The target was a transcriptional regulator with an XRE-family HTH domain, from Nocardioidaceae: MSGGSLLAYARHAAGLTQDALARLAGTSQPTLSAYERGTKSPSLAVAERIIEAAGHRLEVVPNLEFVEVPGQHGLHPFWLANQLWRLDPERAFSTVLLPGPDHHWPAPRRPYYLRDRTDRARAYELILREGSPRDLLDHIDGALLVDIWRELDLPDPIRRAWQPLIHKTLPTRRRPRATGAGSERPPGALIRLRPSERARHLRLGKDEHEDRPSS

The starting design was a minibinder of 64 residues: MKKVTYDKKSNTITIEFSNGVKYDLTFEGFEVHAIEELPDRVIVFLVDKENPSDWSPLYILLED

Structure prediction before any mutation:
């Protein structure tokens, strides 16, 4: 779908004329018309402003694909993604109703509290073994999966299939290189605390990472 | 062996070692969404207040 097609779609879905949307977006009807016809191209910022004025939002979504992996050694077929993804924090730490550990779909469901690390591990194990692509997409967060991966008890075929995705997304800084060669700031944010009398208060913000005492 | 407490009003996590040493970690610009205590570390899940879809774990390794 072209950029002009996106603008026209958002406008029609909002029930707006070009003139009305142009006024809402702070542009002119001739300009919006040119964008919609493709004779002129807006910047990304301008397109976003127009789409938001039409009551819509631009988002980047992963191009996720799933393949069904045949079972072996009595294991049912399972689904494998081509990349990891992220959930909003409220979804990632939600409560989900899934079958119990003896899990035959459909089976009696119980709550798994994804805020609880033990429940999250059990839910992730079940979803990786038995879940559809929708179950995976709805409940597994890529960063939480990487974090908890070594704690999951998974059949070897599943572990082997997913392992390349896990390794690909693991921070390379989980294994510090030579110390003292220079400062390295981990992207996942890692702090080491020792029981030292000198370290008392740390302020952690976006622009400044301070590792010094304050009174 | 260690104590971990969180004060929501100040947005500060306090970690006290068995020898009485305390660290106060105050987060600015982030909401503490969840805290997980493990024997050797604390994991803090931070949500950016201005960009809530930008959230990540912070690993606090507790060393001897």
């Amino acid at each position: 779908m072209s950029g002009g097609s996106l603008l026209a779609y958002a406008r029609h879905a909002a029930g707006l004329t070009q003139d009305a949307l142009a006024r809402l977006a702070g542009t002119s009807q001739p300009t919006l018309s040119a964008y919609e016809r493709g004779t002129k191209s807006p910047s990304l910022a301008v397109a976003e402003r127009i789409i938001e004025a039409a009551g819509h939002r631009l988002e980047v979504v992963p191009n996720l694909e799933f393949v069904e992996v045949p079972g072996q050694h009595g294991l049912h077929p399972f689904w494998l993604a081509n990349q990891l993804w992220r959930l909003d924090p409220e979804r990632a730490f939600s409560t989900v109703l899934l079958p119990g550990p003896d899990h035959h779909w459909p089976a009696p469901r119980r709550p798994y509290y994804l805020r609880d690390r033990t429940d999250r591990a059990r839910a992730y194990e079940l979803i990786l073994r038995e879940g559809s692509p929708r179950d995976l997409l709805d409940h597994i967060d890529g960063a939480l999966l990487v974090d908890i991966w070594r704690e999951l008890d998974l059949p070897d075929p599943i572990r082997r299939a997913w392992q390349p995705l896990i390794h690909k997304t693991l921070p390379t800084r989980r294994r510090p290189r030579a110390t003292g060669a220079g400062s390295e700031r981990p992207p996942g944010a890692l702090i080491r605390l020792r029981p030292s009398e000198r370290a008392r208060h740390l302020r952690l913000g976006k622009d400044e990472h301070e590792d010094r005492p304050s009174s | 062996m260690k104590k971990v407490t969180y004060d929501k009003k100040s947005n500060t996590i306090t970690i006290e070692f068995s020898n009485g040493v305390k660290y106060d970690l105050t987060f600015e610009g982030f909401e503490v969404h969840a805290i997980e205590e493990l024997p050797d570390r604390v994991i803090v899940f931070l949500v950016d207040k201005e960009n809530p879809s930008d959230w990540s774990p912070l690993y606090i390794l507790l060393e001897d």

All structures and binding outcomes here were computed predictions, and none was measured in an experiment.

The site had two parts. Target strands L190 to L193 and R200 to L204 paired with the binder's sixth and third strands through backbone hydrogen bonds. Nearby, a largely helical target surface offered the nonpolar P89, F93 and L144 and the charged R117, R120 and D147. Each variant was made from the best design so far, the baseline, and compared with it. Mutated positions always belonged to the binder.

The first mutation was F to M at position 27, in the third strand, where the ring rested against target L204. The predicted interaction lost much of its strength against the baseline. No reliable bound arrangement emerged, suggesting that a flexible nonpolar chain could not replace the ring, either against the target or within the binder's fold.

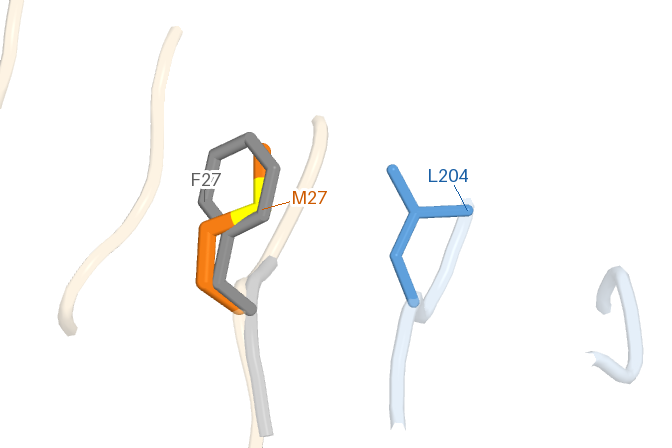
F to M at position 27 beside target L204, with the old side chain gray, the new one orange and the target blue. Only one of the repeated predictions is pictured each time, with dashes for its possible hydrogen bonds; only those that persist from model to model count as bonds in the text.

P to Y at position 57 replaced a sixth-strand proline that only grazed target G188 and A189. The outcome for modelled engagement was a large loss. The binder could not be placed with confidence, perhaps because tyrosine needed more room than this spot offered.

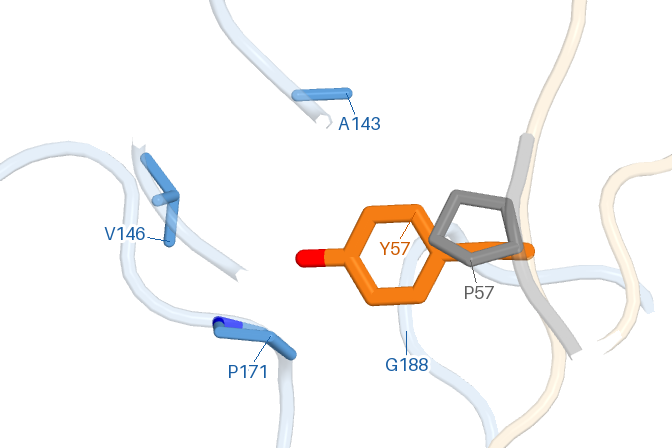
P to Y at position 57, with target A143, V146, P171 and G188.

E to Q at position 36 neutralized a fourth-strand glutamate that formed salt bridges with target R117 and R120 while lying near the like charge of D147. Predicted affinity was lowered. Glutamine hydrogen-bonded to both arginines and to the backbone of target R115, but these neutral bonds probably repaid only part of the lost charge attraction.

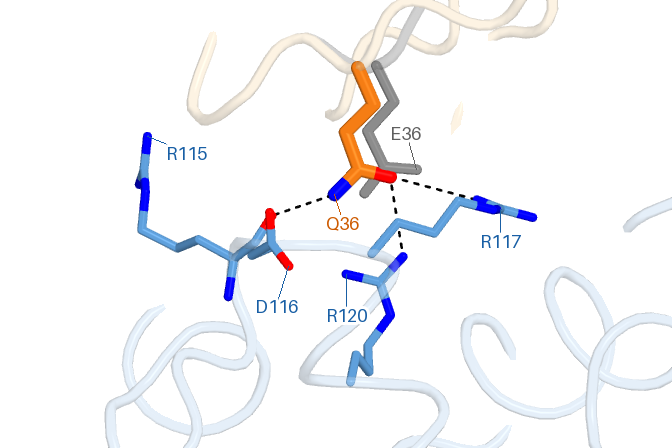
E to Q at position 36, with target R115, D116, R117 and R120.

One variant combined F to S at position 30, D to Y at position 48 and L to H at position 61. F30 had lain against target G205 and K206, D48 had formed a salt bridge with that lysine, and L61 had touched target L190 and R192 while pairing with the backbone of I191 and L193. The prediction was reduced binding. S30 held no steady contact, Y48 merely brushed target P176, and H61 brushed target I191. Lost packing, charge pairing or strand pairing could each have been responsible.

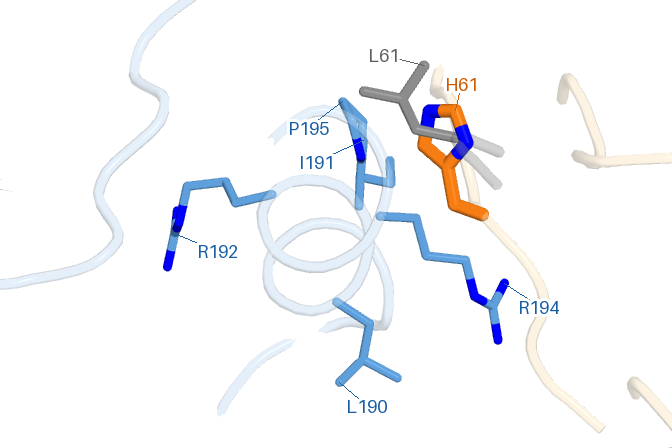
L to H at position 61, with target L190, I191, R192, R194 and P195.

E to W at position 36 put an indole in place of the carboxylate that engaged target R117 and R120. The computed interaction was far weaker than the baseline's. No dependable complex formed in the model, plausibly because tryptophan both removed the charge and crowded the arginines.

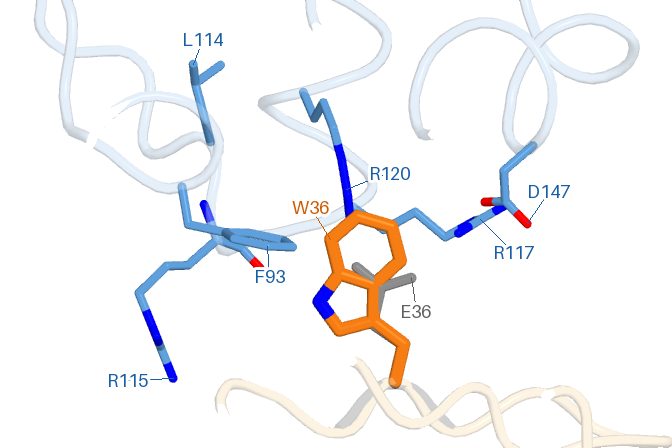
E to W at position 36, laid onto the earlier design's pose, with target F93, L114, R115, R117, R120 and D147.

D to E at position 64 lengthened the binder's terminal residue, which lightly touched target P195. Predicted engagement was essentially unchanged, and the mutation was not kept. Glutamate made the same glancing contact, as suited a peripheral position, and new contacts elsewhere with target R174 and P176 brought no evident benefit.

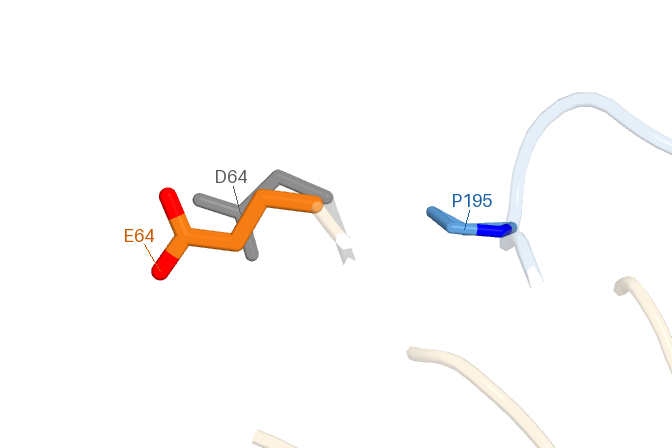
D to E at position 64, with target P195.

E to Y at position 28 altered a third-strand residue that had a salt bridge to target R203 and a backbone bond to L204. Expected affinity was neither clearly raised nor lowered, so the baseline stood. Tyrosine kept the backbone bond and both lay against R203 and hydrogen-bonded to it, apparently a fair exchange for the ion pair.

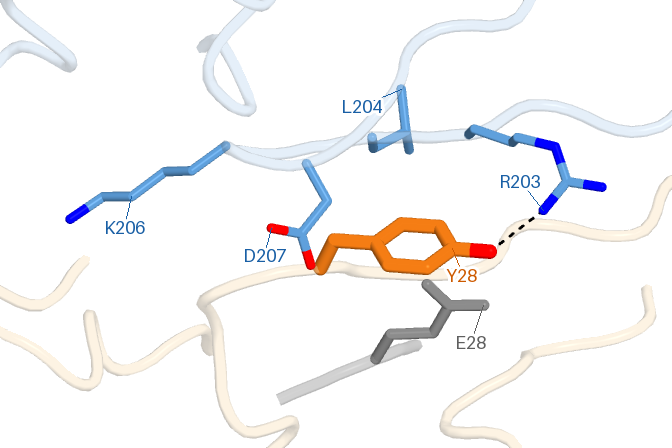
E to Y at position 28, with target R203, L204, K206 and D207.

F to V at position 45 shrank a fifth-strand side chain that pressed against target F93 and L144. The predicted call was sharply reduced binding. The variant had no trustworthy placement on the target, and valine was probably too short to reach this nonpolar patch.

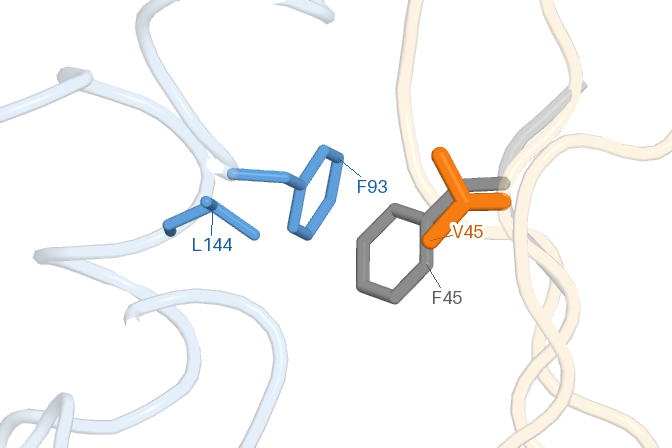
F to V at position 45, with target F93 and L144.

Y to F at position 59 removed a hydroxyl from the sixth strand. The tyrosine had hydrogen-bonded to target D147, touched L190, and paired with the backbone of A189 and I191. The modelled interaction weakened greatly against the baseline. No convincing complex remained even though the ring was preserved, which pointed to the bond between hydroxyl and carboxylate as an anchor.

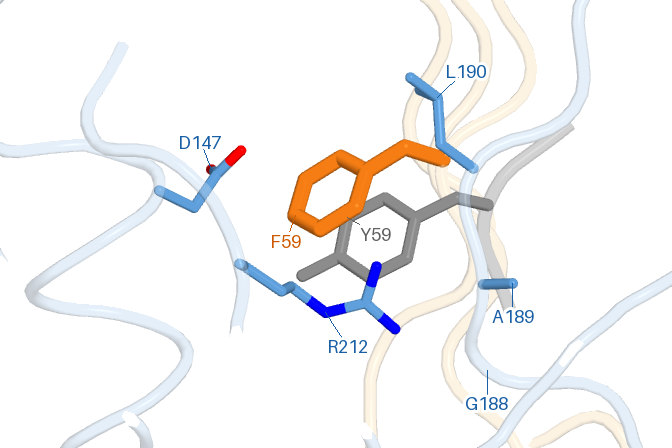
Y to F at position 59, with target D147, G188, A189, L190 and R212.

Another variant joined E to D at position 36, S to N at position 56 and L to M at position 61. E36 had bridged target R117 and R120, S56 in the sixth strand had lacked a steady partner, and L61 had rested on target L190 and R192. The outcome for predicted engagement was an improvement, and this became the baseline. D36 and M61 preserved their predecessors' contacts, while N56 hydrogen-bonded to target R86 and touched P187. Those additions may have helped, but none of the mutations was tested alone.

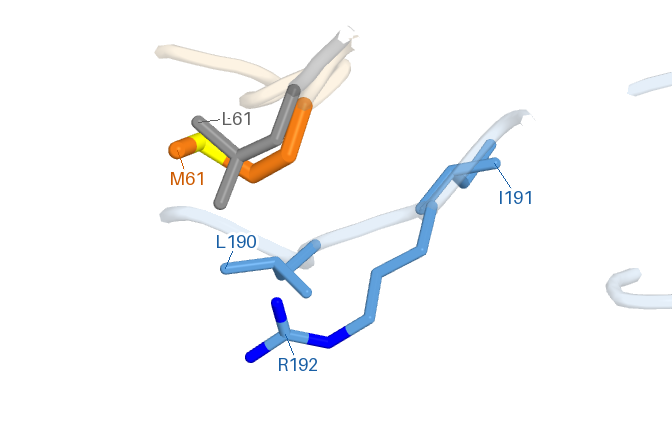
L to M at position 61, with target L190, I191 and R192.

A to V at position 34 enlarged a fourth-strand residue that sat against target F93. Relative to the new baseline, predicted affinity was raised, and the mutation was carried forward. Valine kept the F93 contact and also reached target R115. Its branched side chain, well suited to a strand, probably filled space that alanine had left open.

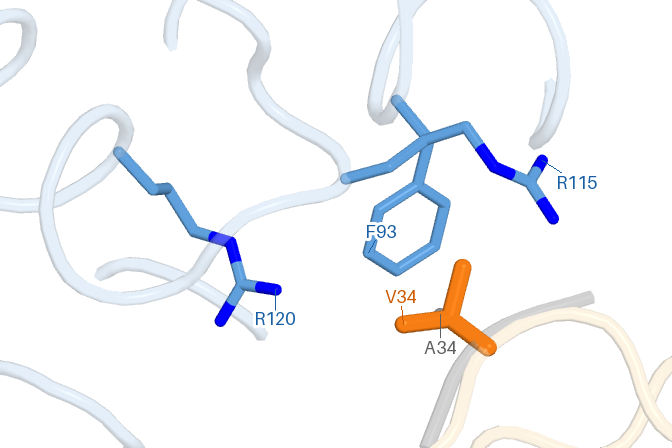
A to V at position 34, with target F93, R115 and R120.

D to W at position 36 replaced the aspartate that now paired with target R117 and R120. The prediction was greatly reduced binding. As with the earlier tryptophan, no reliable placement was found, reinforcing the inference that this basic patch preferred a compact acid to a bulky neutral ring.

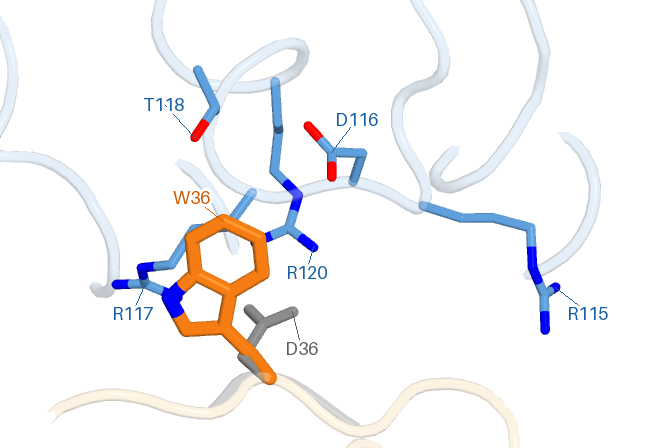
D to W at position 36, laid onto the earlier design's pose, with target R115, D116, R117, T118 and R120.

P to S at position 57 changed the proline that skimmed target G188 and A189. The computed interaction kept roughly the strength of the baseline, which was retained. Serine, having the amide hydrogen that proline lacks, made a backbone bond with target A189, and binder I60 gained contact with target I191. Added flexibility may have offset these gains. Taken with the tyrosine result, this suggested that small size mattered more here than proline itself.

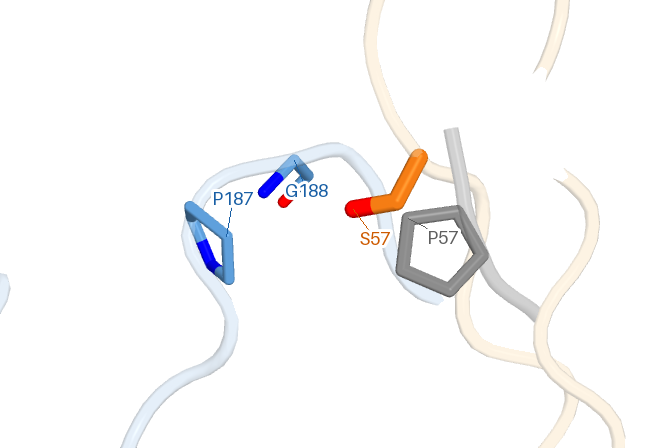
P to S at position 57, with target P187 and G188.

K to Y at position 22, H to F at position 33 and Y to D at position 59 came together. K22 had shared a backbone bond with target R200, H33 had touched target P89 and F93 and bonded through its backbone to R115, and Y59 had held target D147 and paired with A189 and I191. The outcome for modelled engagement was a loss. The binder shifted, Y22 had no steady partner, and F33 added packing against target E90 and R115. D59 lost the tyrosine's bonds and set a negative charge near target D147, a likely cost that this variant could not isolate.

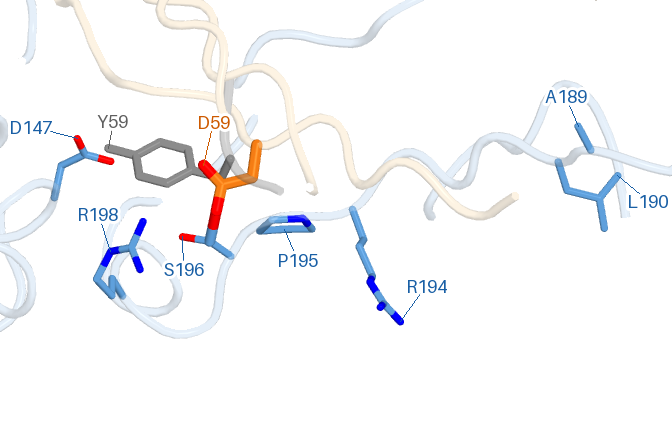
Y to D at position 59, with target D147, A189, L190, R194, P195, S196 and R198.

I to W at position 15 was combined with L to M at position 58 and I to Y at position 60. In the second strand I15 had grazed target L193, while in the sixth L58 had lain on target A189 and I191, and I60 on target L193. Predicted affinity fell steeply. The binder adopted a different pose, with M58 against target P176 and R194, Y60 against target I191 and L193, and W15 without lasting contact. The added bulk may have disturbed the original fit, though no single mutation could be blamed.

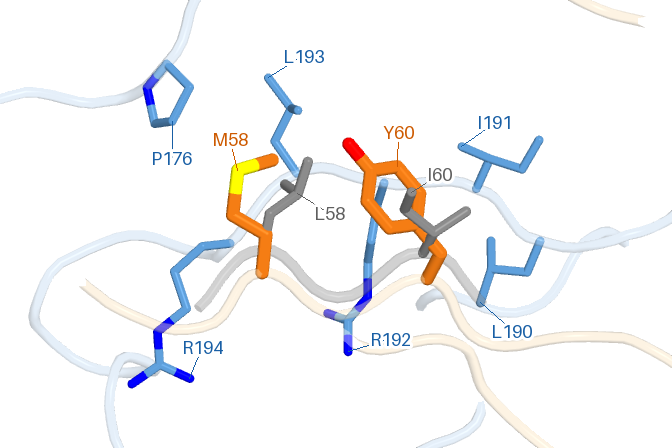
L to M at position 58 and I to Y at position 60, with the old binder laid onto the new pose, beside target P176 and L190 to R194.

F to M at position 17 replaced a second-strand ring that covered target L193, R194 and P195. The predicted call was no appreciable effect on binding, and the baseline stayed. Methionine made no steady contact, binder V21 lost target P195, and binder E63 lost its salt bridge to target R192. The contacts did not explain why these losses were tolerated.

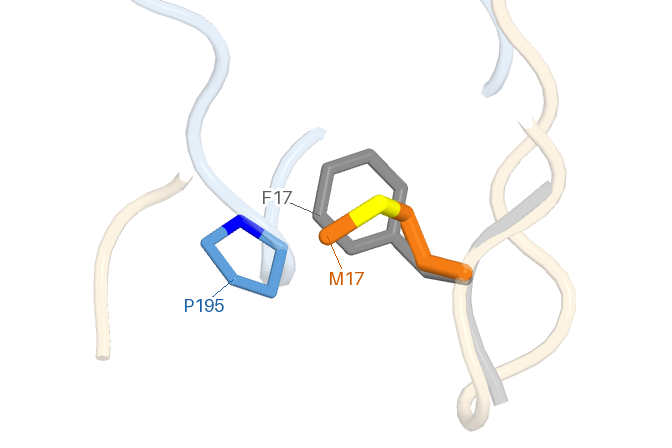
F to M at position 17, with the old binder laid onto the new pose, beside target P195.

The best design overall carried A to V at position 34, E to D at position 36, S to N at position 56 and L to M at position 61. It was predicted to bind far better than the start, through a confidently modelled interface. Its sequence was: MKKVTYDKKSNTITIEFSNGVKYDLTFEGFEVHVIDELPDRVIVFLVDKENPSDWNPLYIMLED

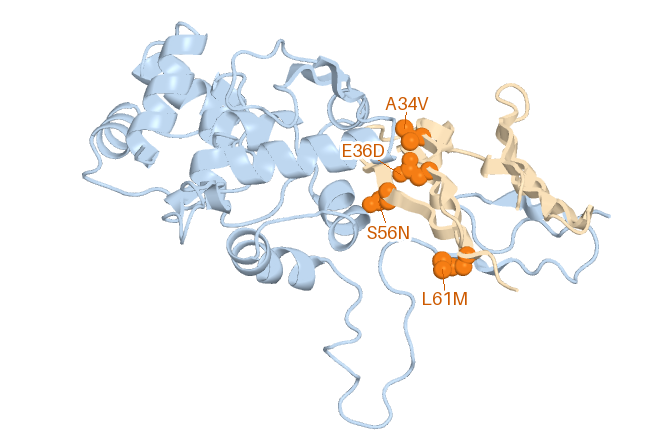
The whole final complex, with the target pale blue, the binder pale orange and the side chains that differ from the start as orange spheres.

The predictions favored a binder that paired with both target strands, through positions 22, 24, 26 and 28 along one and 59, 61 and 63 along the other. On that framework they favored phenylalanine at 27 against target L204, phenylalanine at 45 against target F93 and L144, and tyrosine at 59 with its hydroxyl on target D147. Position 36 did best with an acid facing target R117 and R120, position 34 with valine rather than alanine, and position 61 kept its contacts with leucine or methionine. Binder W55 lay across the helical surface but was never varied.

There was some latitude at binder positions 17, 28 and 64, and at 57 for a small residue. The predictions disfavored removing the charge at 36, placing large rings at 36 or 57, giving up the rings at 27 or 45, and losing the hydroxyl at 59.